The starting design was a 113-residue nanobody (VHH) modelled against an anti-sigma factor antagonist from Geobacteraceae, whose sequence here may represent a single domain. All structures and binding outcomes below were predicted by computation, not measured. Numbering is sequential along each chain and follows no antibody scheme.

Target sequence: MKIETLTERGALVVVVTGRLDAVTAPAYVERLREELAGGARRLVMDCSGLEYVSSAGLRAILLVSKDLTRIGGTEVYCGLQQQAMEIFKMSGFASIIQIHDTRDAALQSLSQAPPDFSQKQETG

Starting nanobody: QVQLQESGGGLVQPGGSLRLSCAASGTIVEDGLMGWYRQAPGKERELVASINDFGGTYYAESVEGRFTISRDNVKNTLYLQMNSLKPEDTAMYYCRDILTDSWGQGTQVTVSS

Backbone model:
């Protein structure tokens, strides 16, 4: 599993590639928590390369989502493949998050909320 | 480790209602995902409904609009309200903590005239 990040339109784009399972879930949680500690609050989870999500992977996703909600952050998902989409639906997660086909659509959806200018510059 | 105990099953006429309960005890996982499954004779166990810590829910198409899953976090209890019951709903119903793969013993629901 590989996690890459970039900043675009005031959001942190998190690109997840490979498998999210019991072996990789700890690294997923650690990396996302580092980004939140660094001030990230508006996330686009680009899952176009995410090929597989196990129950341990889903737990990791839900844990980070709970962390983000606690600090007033926001996340949207894009590019979910069929297996991951089924997991999101059957867990009820799909009913509470925004899911888009593309990164551009996901970024567009965040631009409809008031921008949070304080998060990009304040904590280095 | 979570321990699960179902109750509330029984015999009911078509069109009737039942409310199943699942009491959870032991170590509780904060980021839980709970579900109700059912198994009719000769069939595989199937997911009927699930609920996560955010309140997000899922329902199988065969029960959507008739069944409602809910939880009481103070009592550590999962519920399944089953309305407009049909003979096809006859099954053993199981509570599951999905993320820990923990199952209850099951409670029988029989819908018959």
């Amino acid at each position: 599993m590989k996690i890459e990040t970039l900043t675009e339109r005031g959001a942190l784009v998190v690109v997840v590639t490979g498998r999210l399972d019991a072996v990789t879930a700890p690294a997923y949680v650690e990396r996302l928590r580092e980004e939140l500690a660094g001030g990230a609050r508006r996330l686009v989870m680009d899952c176009s390369g995410l090929e597989y999500v196990s129950s341990a992977g889903l737990r990791a996703i839900l844990l980070v989502s709970k962390d983000l909600t606690r600090i007033g952050g926001t996340e949207v998902y894009c590019g979910l493949q069929q297996q991951a989409m089924e997991i999101f639906k059957m867990s009820g997660f799909a009913s509470i998050i925004q899911i888009h086909d593309t990164r551009d659509a996901a970024l567009q959806s965040l631009s409809q909320a008031p921008p949070d200018f304080s998060q990009k510059q304040e904590t280095g | 480790q979570v321990q699960l105990q179902e109750s509330g099953g029984g015999l009911v006429q078509p069109g009737g209602s039942l409310r199943l309960s699942c009491a959870a005890s032991g170590t509780i996982v904060e980021d839980g995902l709970m579900g109700w499954y059912r198994q009719a004779p000769g069939k595989e166990r199937e997911l009927v409904a699930s609920i996560n810590d955010f309140g997000g829910t899922y329902y199988a198409e065969s029960v959507e609009g008739r069944f409602t899953i809910s939880r009481d976090n103070v009592k550590n209890t999962l519920y399944l309200q089953m309305n407009s019951l049909k003979p096809e709903d006859t099954a053993m119903y199981y509570c599951r903590d999905i993320l820990t793969d923990s199952w209850g013993q099951g409670t029988q629901v029989t819908v018959s005239s």

The nanobody sat on a largely helical surface. In CDR1, the backbone of E30 hydrogen-bonded to target K66, D31 formed a salt bridge with K66 and lay against L63, and L33 touched target S91. In CDR2, S50 and N52 hydrogen-bonded to the backbone of target M90 and S91, respectively, F54 rested on L62, S65, K66 and I96, and Y58 covered K89 and M90. Framework L47 also met target M90, while CDR3 L99 lay across target S55, L58 and R59. Each mutant was built on and compared with the best design up to that point, termed the template. Substitutions always refer to the nanobody.

S50T replaced the CDR2 serine bonded to the backbone of target M90. Placed in the template, it shifted predicted binding favorably. T50 kept the bond, although nanobody L99 lost contact with target L58. Threonine retains the hydroxyl and adds a methyl group that may have steadied it. This mutant became the template.

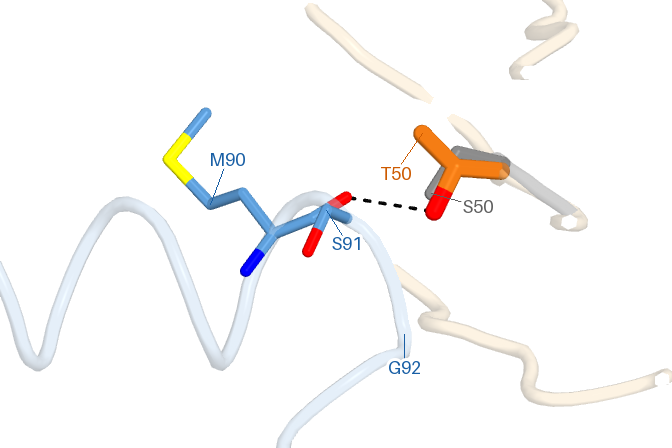
S50T near target M90, S91 and G92, with the old side chain in gray, the new one in orange and target residues in blue. The close-ups each come from a single predicted structure, whose polar contacts are dashed; the discussion ignores those that don't recur across predictions.

Y58S exchanged the CDR2 ring covering target K89 and M90 for a small polar group. The mutant was predicted to be a far worse binder than the template, and no reliable pose emerged. Serine probably could not replace the broad surface that the ring offered to methionine and the aliphatic stem of lysine.

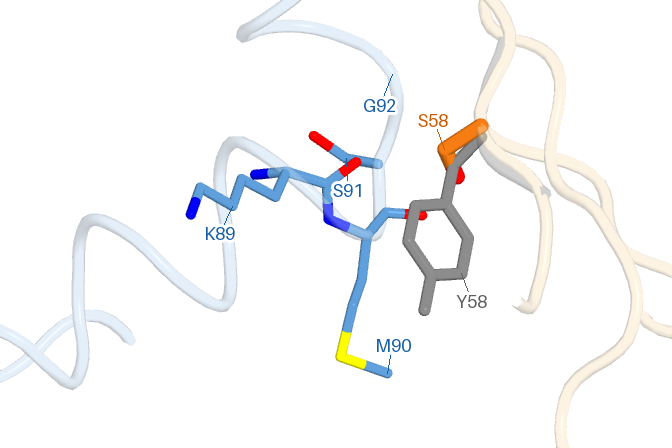
Y58S overlaid on the template's pose, near target K89 and M90.

V29P+N52W altered a CDR1 valine with no consistent target contact and the asparagine then bonded to the backbone of target S91 and G92. The mutant was expected to bind far less avidly than the template and could not be placed with confidence. Tryptophan may have crowded the target backbone, though proline could also have distorted CDR1.

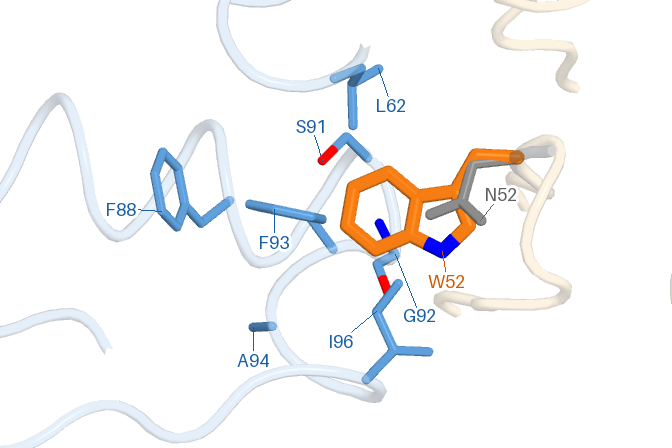
N52W overlaid on the template's pose, near target S91, G92 and F93.

D31Y+G56P changed an aspartate then paired with target R59 and K66, and a CDR2 glycine that grazed S91, G92, S95 and I96. Predicted affinity was greatly reduced, and the pose was uncertain. Tyrosine removed the charge and proline restricted the backbone, so either could have been responsible.

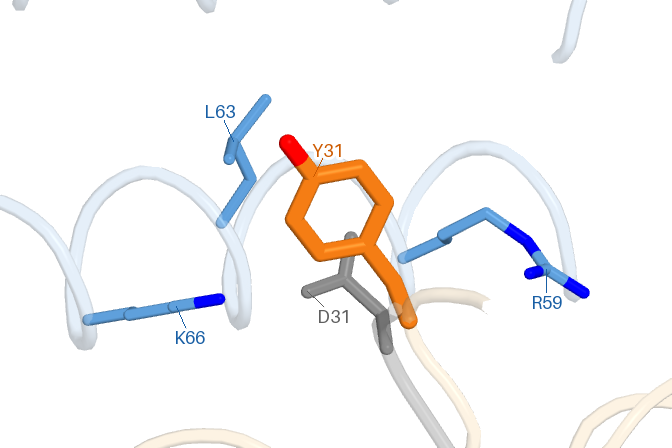
D31Y near target R59, L63 and K66.

T57K+Y58D replaced a CDR2 threonine whose backbone bonded to target S95, along with the ring over K89 and M90. The computed effect was strongly unfavorable for binding, with no dependable pose. Aspartate might seem a good partner for K89, but as with Y58S, the missing ring was a plausible cause. A contribution from T57K could not be excluded.

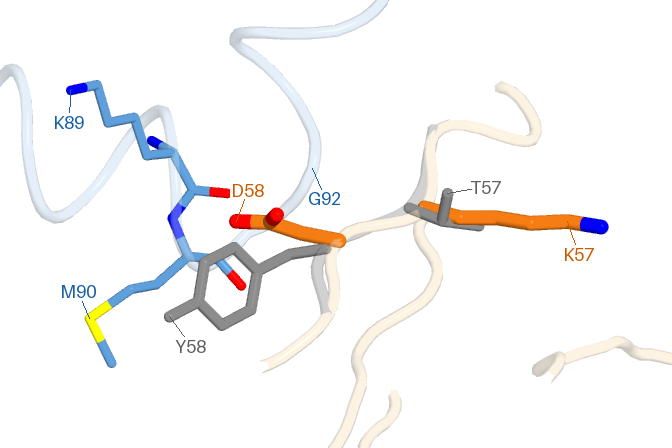
T57K+Y58D overlaid on the template's pose, near target K89, M90 and G92.

F54M+Y58F changed the phenylalanine on target L62, S65, K66 and I96 and removed the hydroxyl from the ring over K89 and M90. In terms of predicted binding, this was an improvement over the template. M54 kept all but the L62 contact, and F58 retained both partners, suggesting that the ring mattered more than its hydroxyl. The gain could not be assigned to either substitution, and both were carried forward.

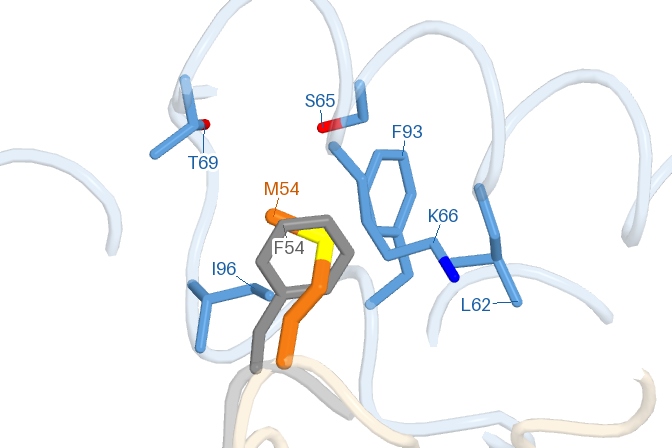
F54M near target L62, S65, K66 and I96.

D31N+M54L neutralized an aspartate that by then had no stable contact and replaced the methionine on target S65, K66 and I96. The pair moved modelled binding in a favorable direction. N31 bonded to the backbone of target R59 and lay against R59 and L62, while L54 met K66, F93 and I96. Nanobody T50 no longer nestled against M90. The new hydrogen bond, leucine's fit beside F93, or both may have helped. This mutant became the template.

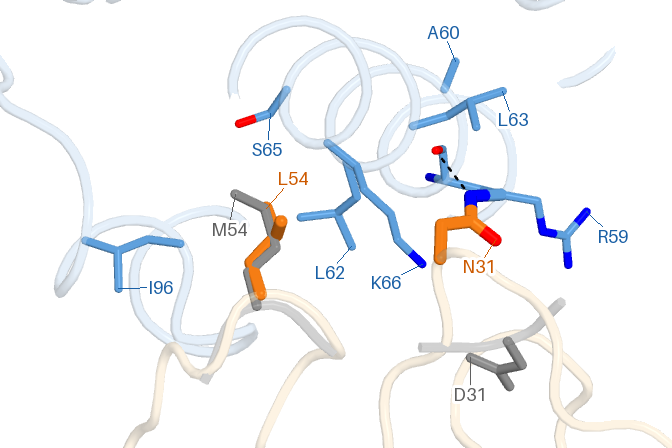
D31N+M54L near target R59, L62, K66 and I96.

G56H+L99Q enlarged the glycine skirting target S91, G92, S95 and I96 and placed an amide where CDR3 leucine touched S55 and R59. The mutant was a much poorer predicted binder than the template and lacked a trustworthy pose. Crowding at position 56 and loss of hydrophobic surface at position 99 were both possible explanations.

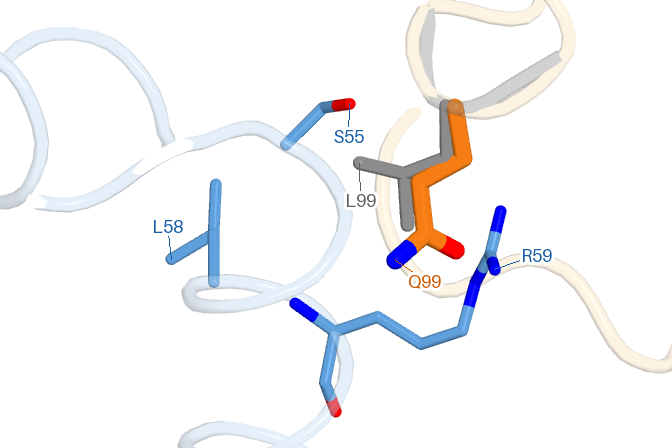
L99Q overlaid on the template's pose, near target S55, L58 and R59.

L99F put an aromatic ring in place of the same leucine on target S55 and R59. This mutant was predicted to bind more avidly than the template. F99 gave up S55, kept R59 and reached L58 and L62, so the larger side chain probably covered this hydrophobic stretch of helix more fully. The substitution was retained.

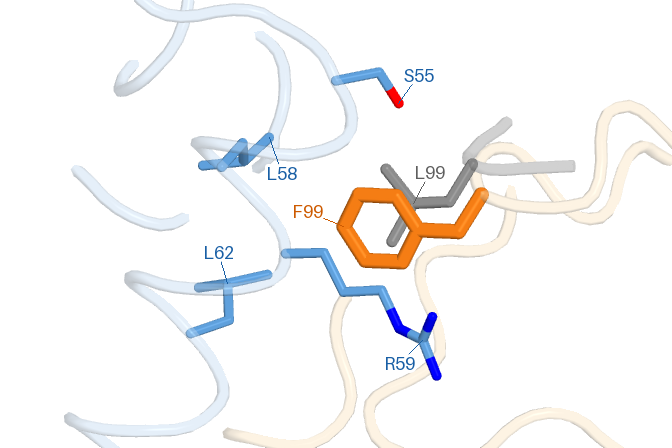
L99F near target S55, L58, R59 and L62.

N31Q lengthened the CDR1 amide, which in the new template rested on target L63. Predicted affinity was essentially unchanged. Q31 made no persistent contact, implying that the L63 interaction contributed little. The template kept N31.

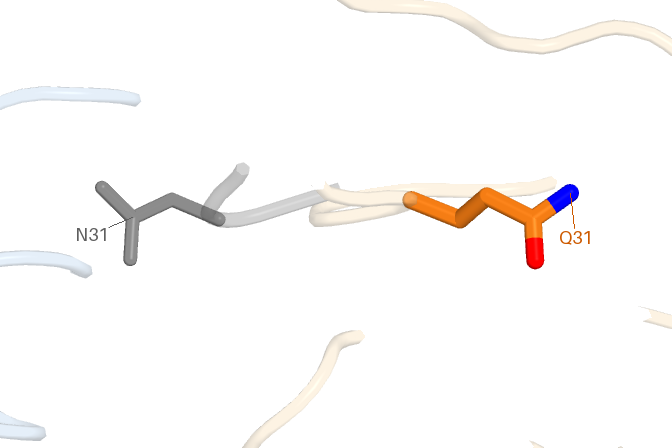
N31Q with the previous nanobody overlaid on the mutant's pose, where no target residue was close enough to be drawn.

N31D+L54A restored a charge at the position touching target L63 and shortened the leucine on K66, F93 and I96. The predicted effect was unfavorable for binding. D31 only brushed K66, and A54 only brushed I96. Nanobody D53 also lost a salt bridge to target K66, and F99 lost contact with target L58. Given the tolerance of N31Q, the lost bulk at position 54 was the likelier cause, although it was not tested alone.

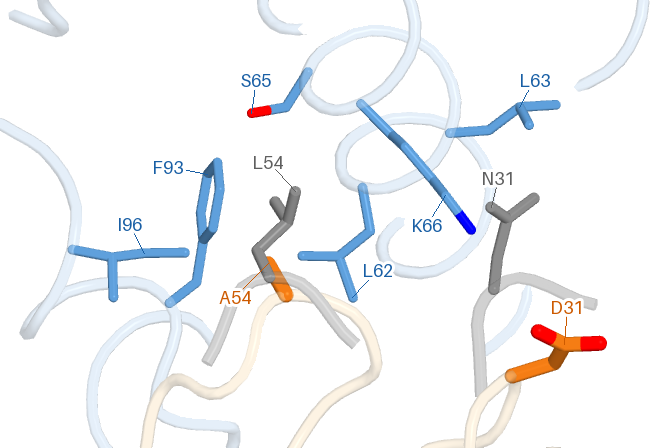
N31D+L54A near target L63, K66, F93 and I96.

N52S shortened the residue bonded to the backbone of target S91. For predicted binding, it was a large step backward from the template. S52 made only glancing contact with L62 and S91. Elsewhere, nanobody F99 gained target S55, and N31 lost target L63. Serine was probably too short to make the hydrogen bond that asparagine had supplied.

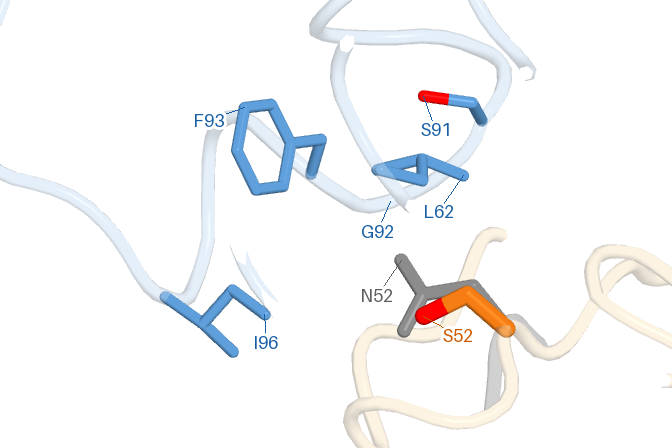
N52S near target L62, S91 and G92.

L33M+L54I replaced the CDR1 leucine on target S91 and the CDR2 leucine on K66, F93 and I96. Together they shifted computed binding sharply for the worse. Yet both positions kept their partners, with M33 adding target L58 and I54 adding L62, while nanobody N31 lost target L63. These contacts did not explain the size of the decline.

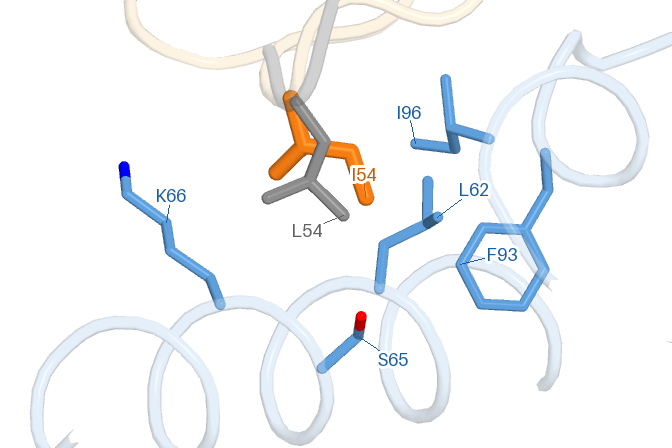
L54I near target L62, K66, F93 and I96.

L33Y introduced a bulky ring at the leucine touching target S91. The mutant was modelled as a far worse binder than the template, and its position on the target was unresolved. Together with the preceding mutant, this suggested a space suited to leucine's shape, with little room for longer side chains.

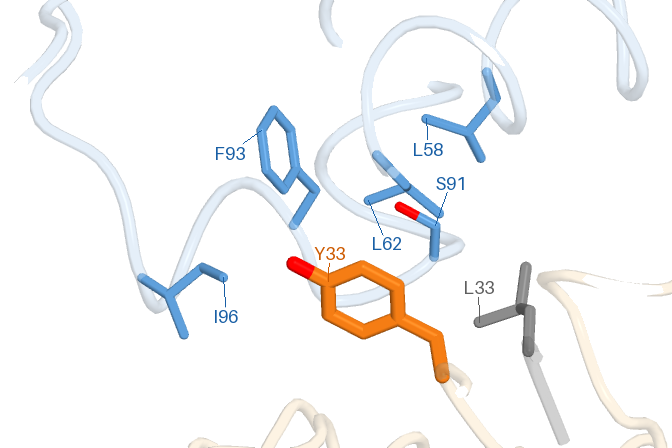
L33Y near target L58, L62, S91 and F93.

N31R+G56V placed arginine at the position on target L63 and valine at the glycine bordering S91, G92, S95 and I96. The mutant was expected to bind much less avidly than the template and yielded no convincing pose. Arginine may have been repelled by target R59 and K66, or valine may have found no room.

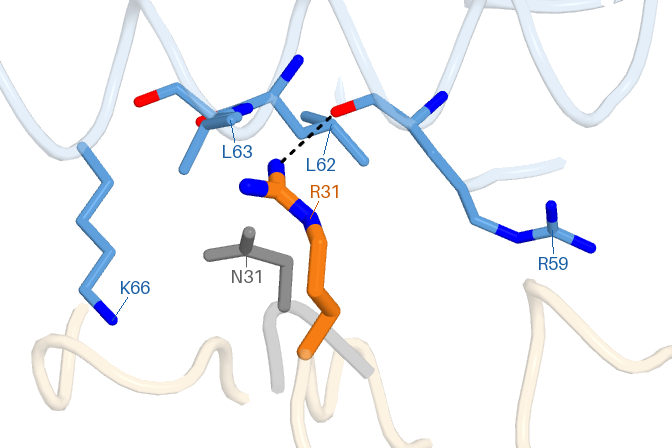
N31R near target R59, L63 and K66.

N52L exchanged the amide bonded to the backbone of target S91 for a nonpolar group of similar size. Predicted affinity fell steeply, and no pose was well supported. Leucine's side chain cannot hydrogen-bond, so this result and N52S pointed to a need for both the reach and the polarity of asparagine.

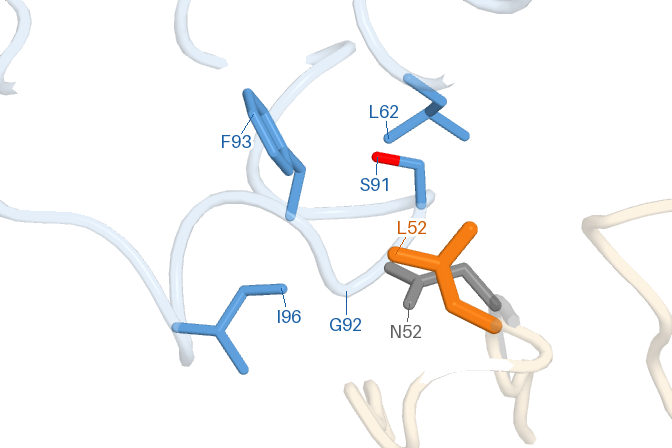
N52L overlaid on the template's pose, near target S91, G92 and F93.

L54M+G56Y returned methionine to the site on target K66, F93 and I96 and added a ring at the glycine beside S91, G92, S95 and I96. The modelled effect was highly unfavorable for binding, leaving the pose in doubt. Because an earlier template had accommodated M54, tyrosine was the more likely obstacle.

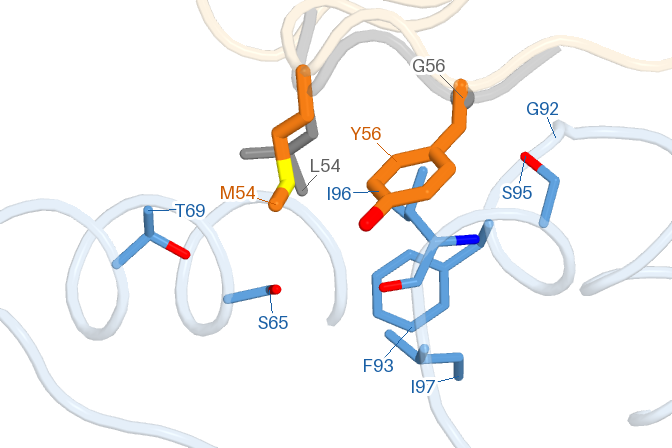
L54M+G56Y overlaid on the template's pose, near target G92, F93, S95 and I96.

G56P+I98T changed the same glycine and a CDR3 isoleucine in marginal contact with target S55. In predicted binding, it marked a major retreat from the template, again without a reliable pose. Every mutant lacking G56 fared very poorly, suggesting a need for glycine's small size or backbone freedom, though each also carried another substitution.

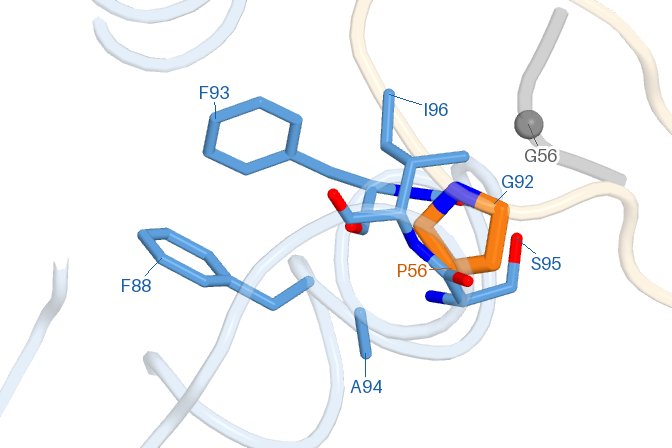
G56P overlaid on the template's pose, near target G92, S95 and I96.

The best design was the template established by L99F, which differed from the start by D31N+S50T+F54L+Y58F+L99F. It was predicted to bind far better than the starting nanobody, and its interface was modelled with confidence.

Final nanobody: QVQLQESGGGLVQPGGSLRLSCAASGTIVENGLMGWYRQAPGKERELVATINDLGGTFYAESVEGRFTISRDNVKNTLYLQMNSLKPEDTAMYYCRDIFTDSWGQGTQVTVSS

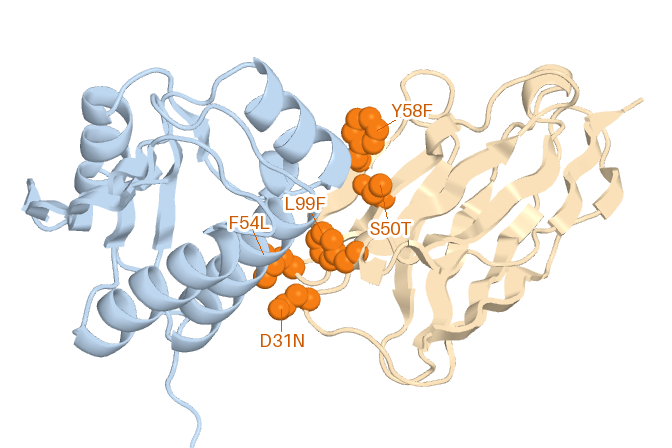
The final complex, with the target in pale blue, the nanobody in pale orange and side chains that differ from the start as orange spheres.

Overall, the predictions favored hydrophobic coverage of the target's helices combined with hydrogen bonds to its backbone. The preferred nanobody had phenylalanine at position 99 over target L58, R59 and L62, an aromatic ring at 58 over K89 and M90, and leucine at 54 against K66, F93 and I96, supported by L33 on S91 and L47 on M90. Its polar anchors were T50 and N52, bonded to the backbone of target M90 and S91, accompanied by the D53 salt bridge to K66 and the T57 backbone bond to S95. Position 31 accepted either neutral amide. The predictions argued against shortening N52 or removing its polarity, losing the ring at 58, and placing a bulky ring at 33. On the evidence of paired substitutions only, they also disfavored replacing G56, trimming position 54 to alanine, or making position 99 polar.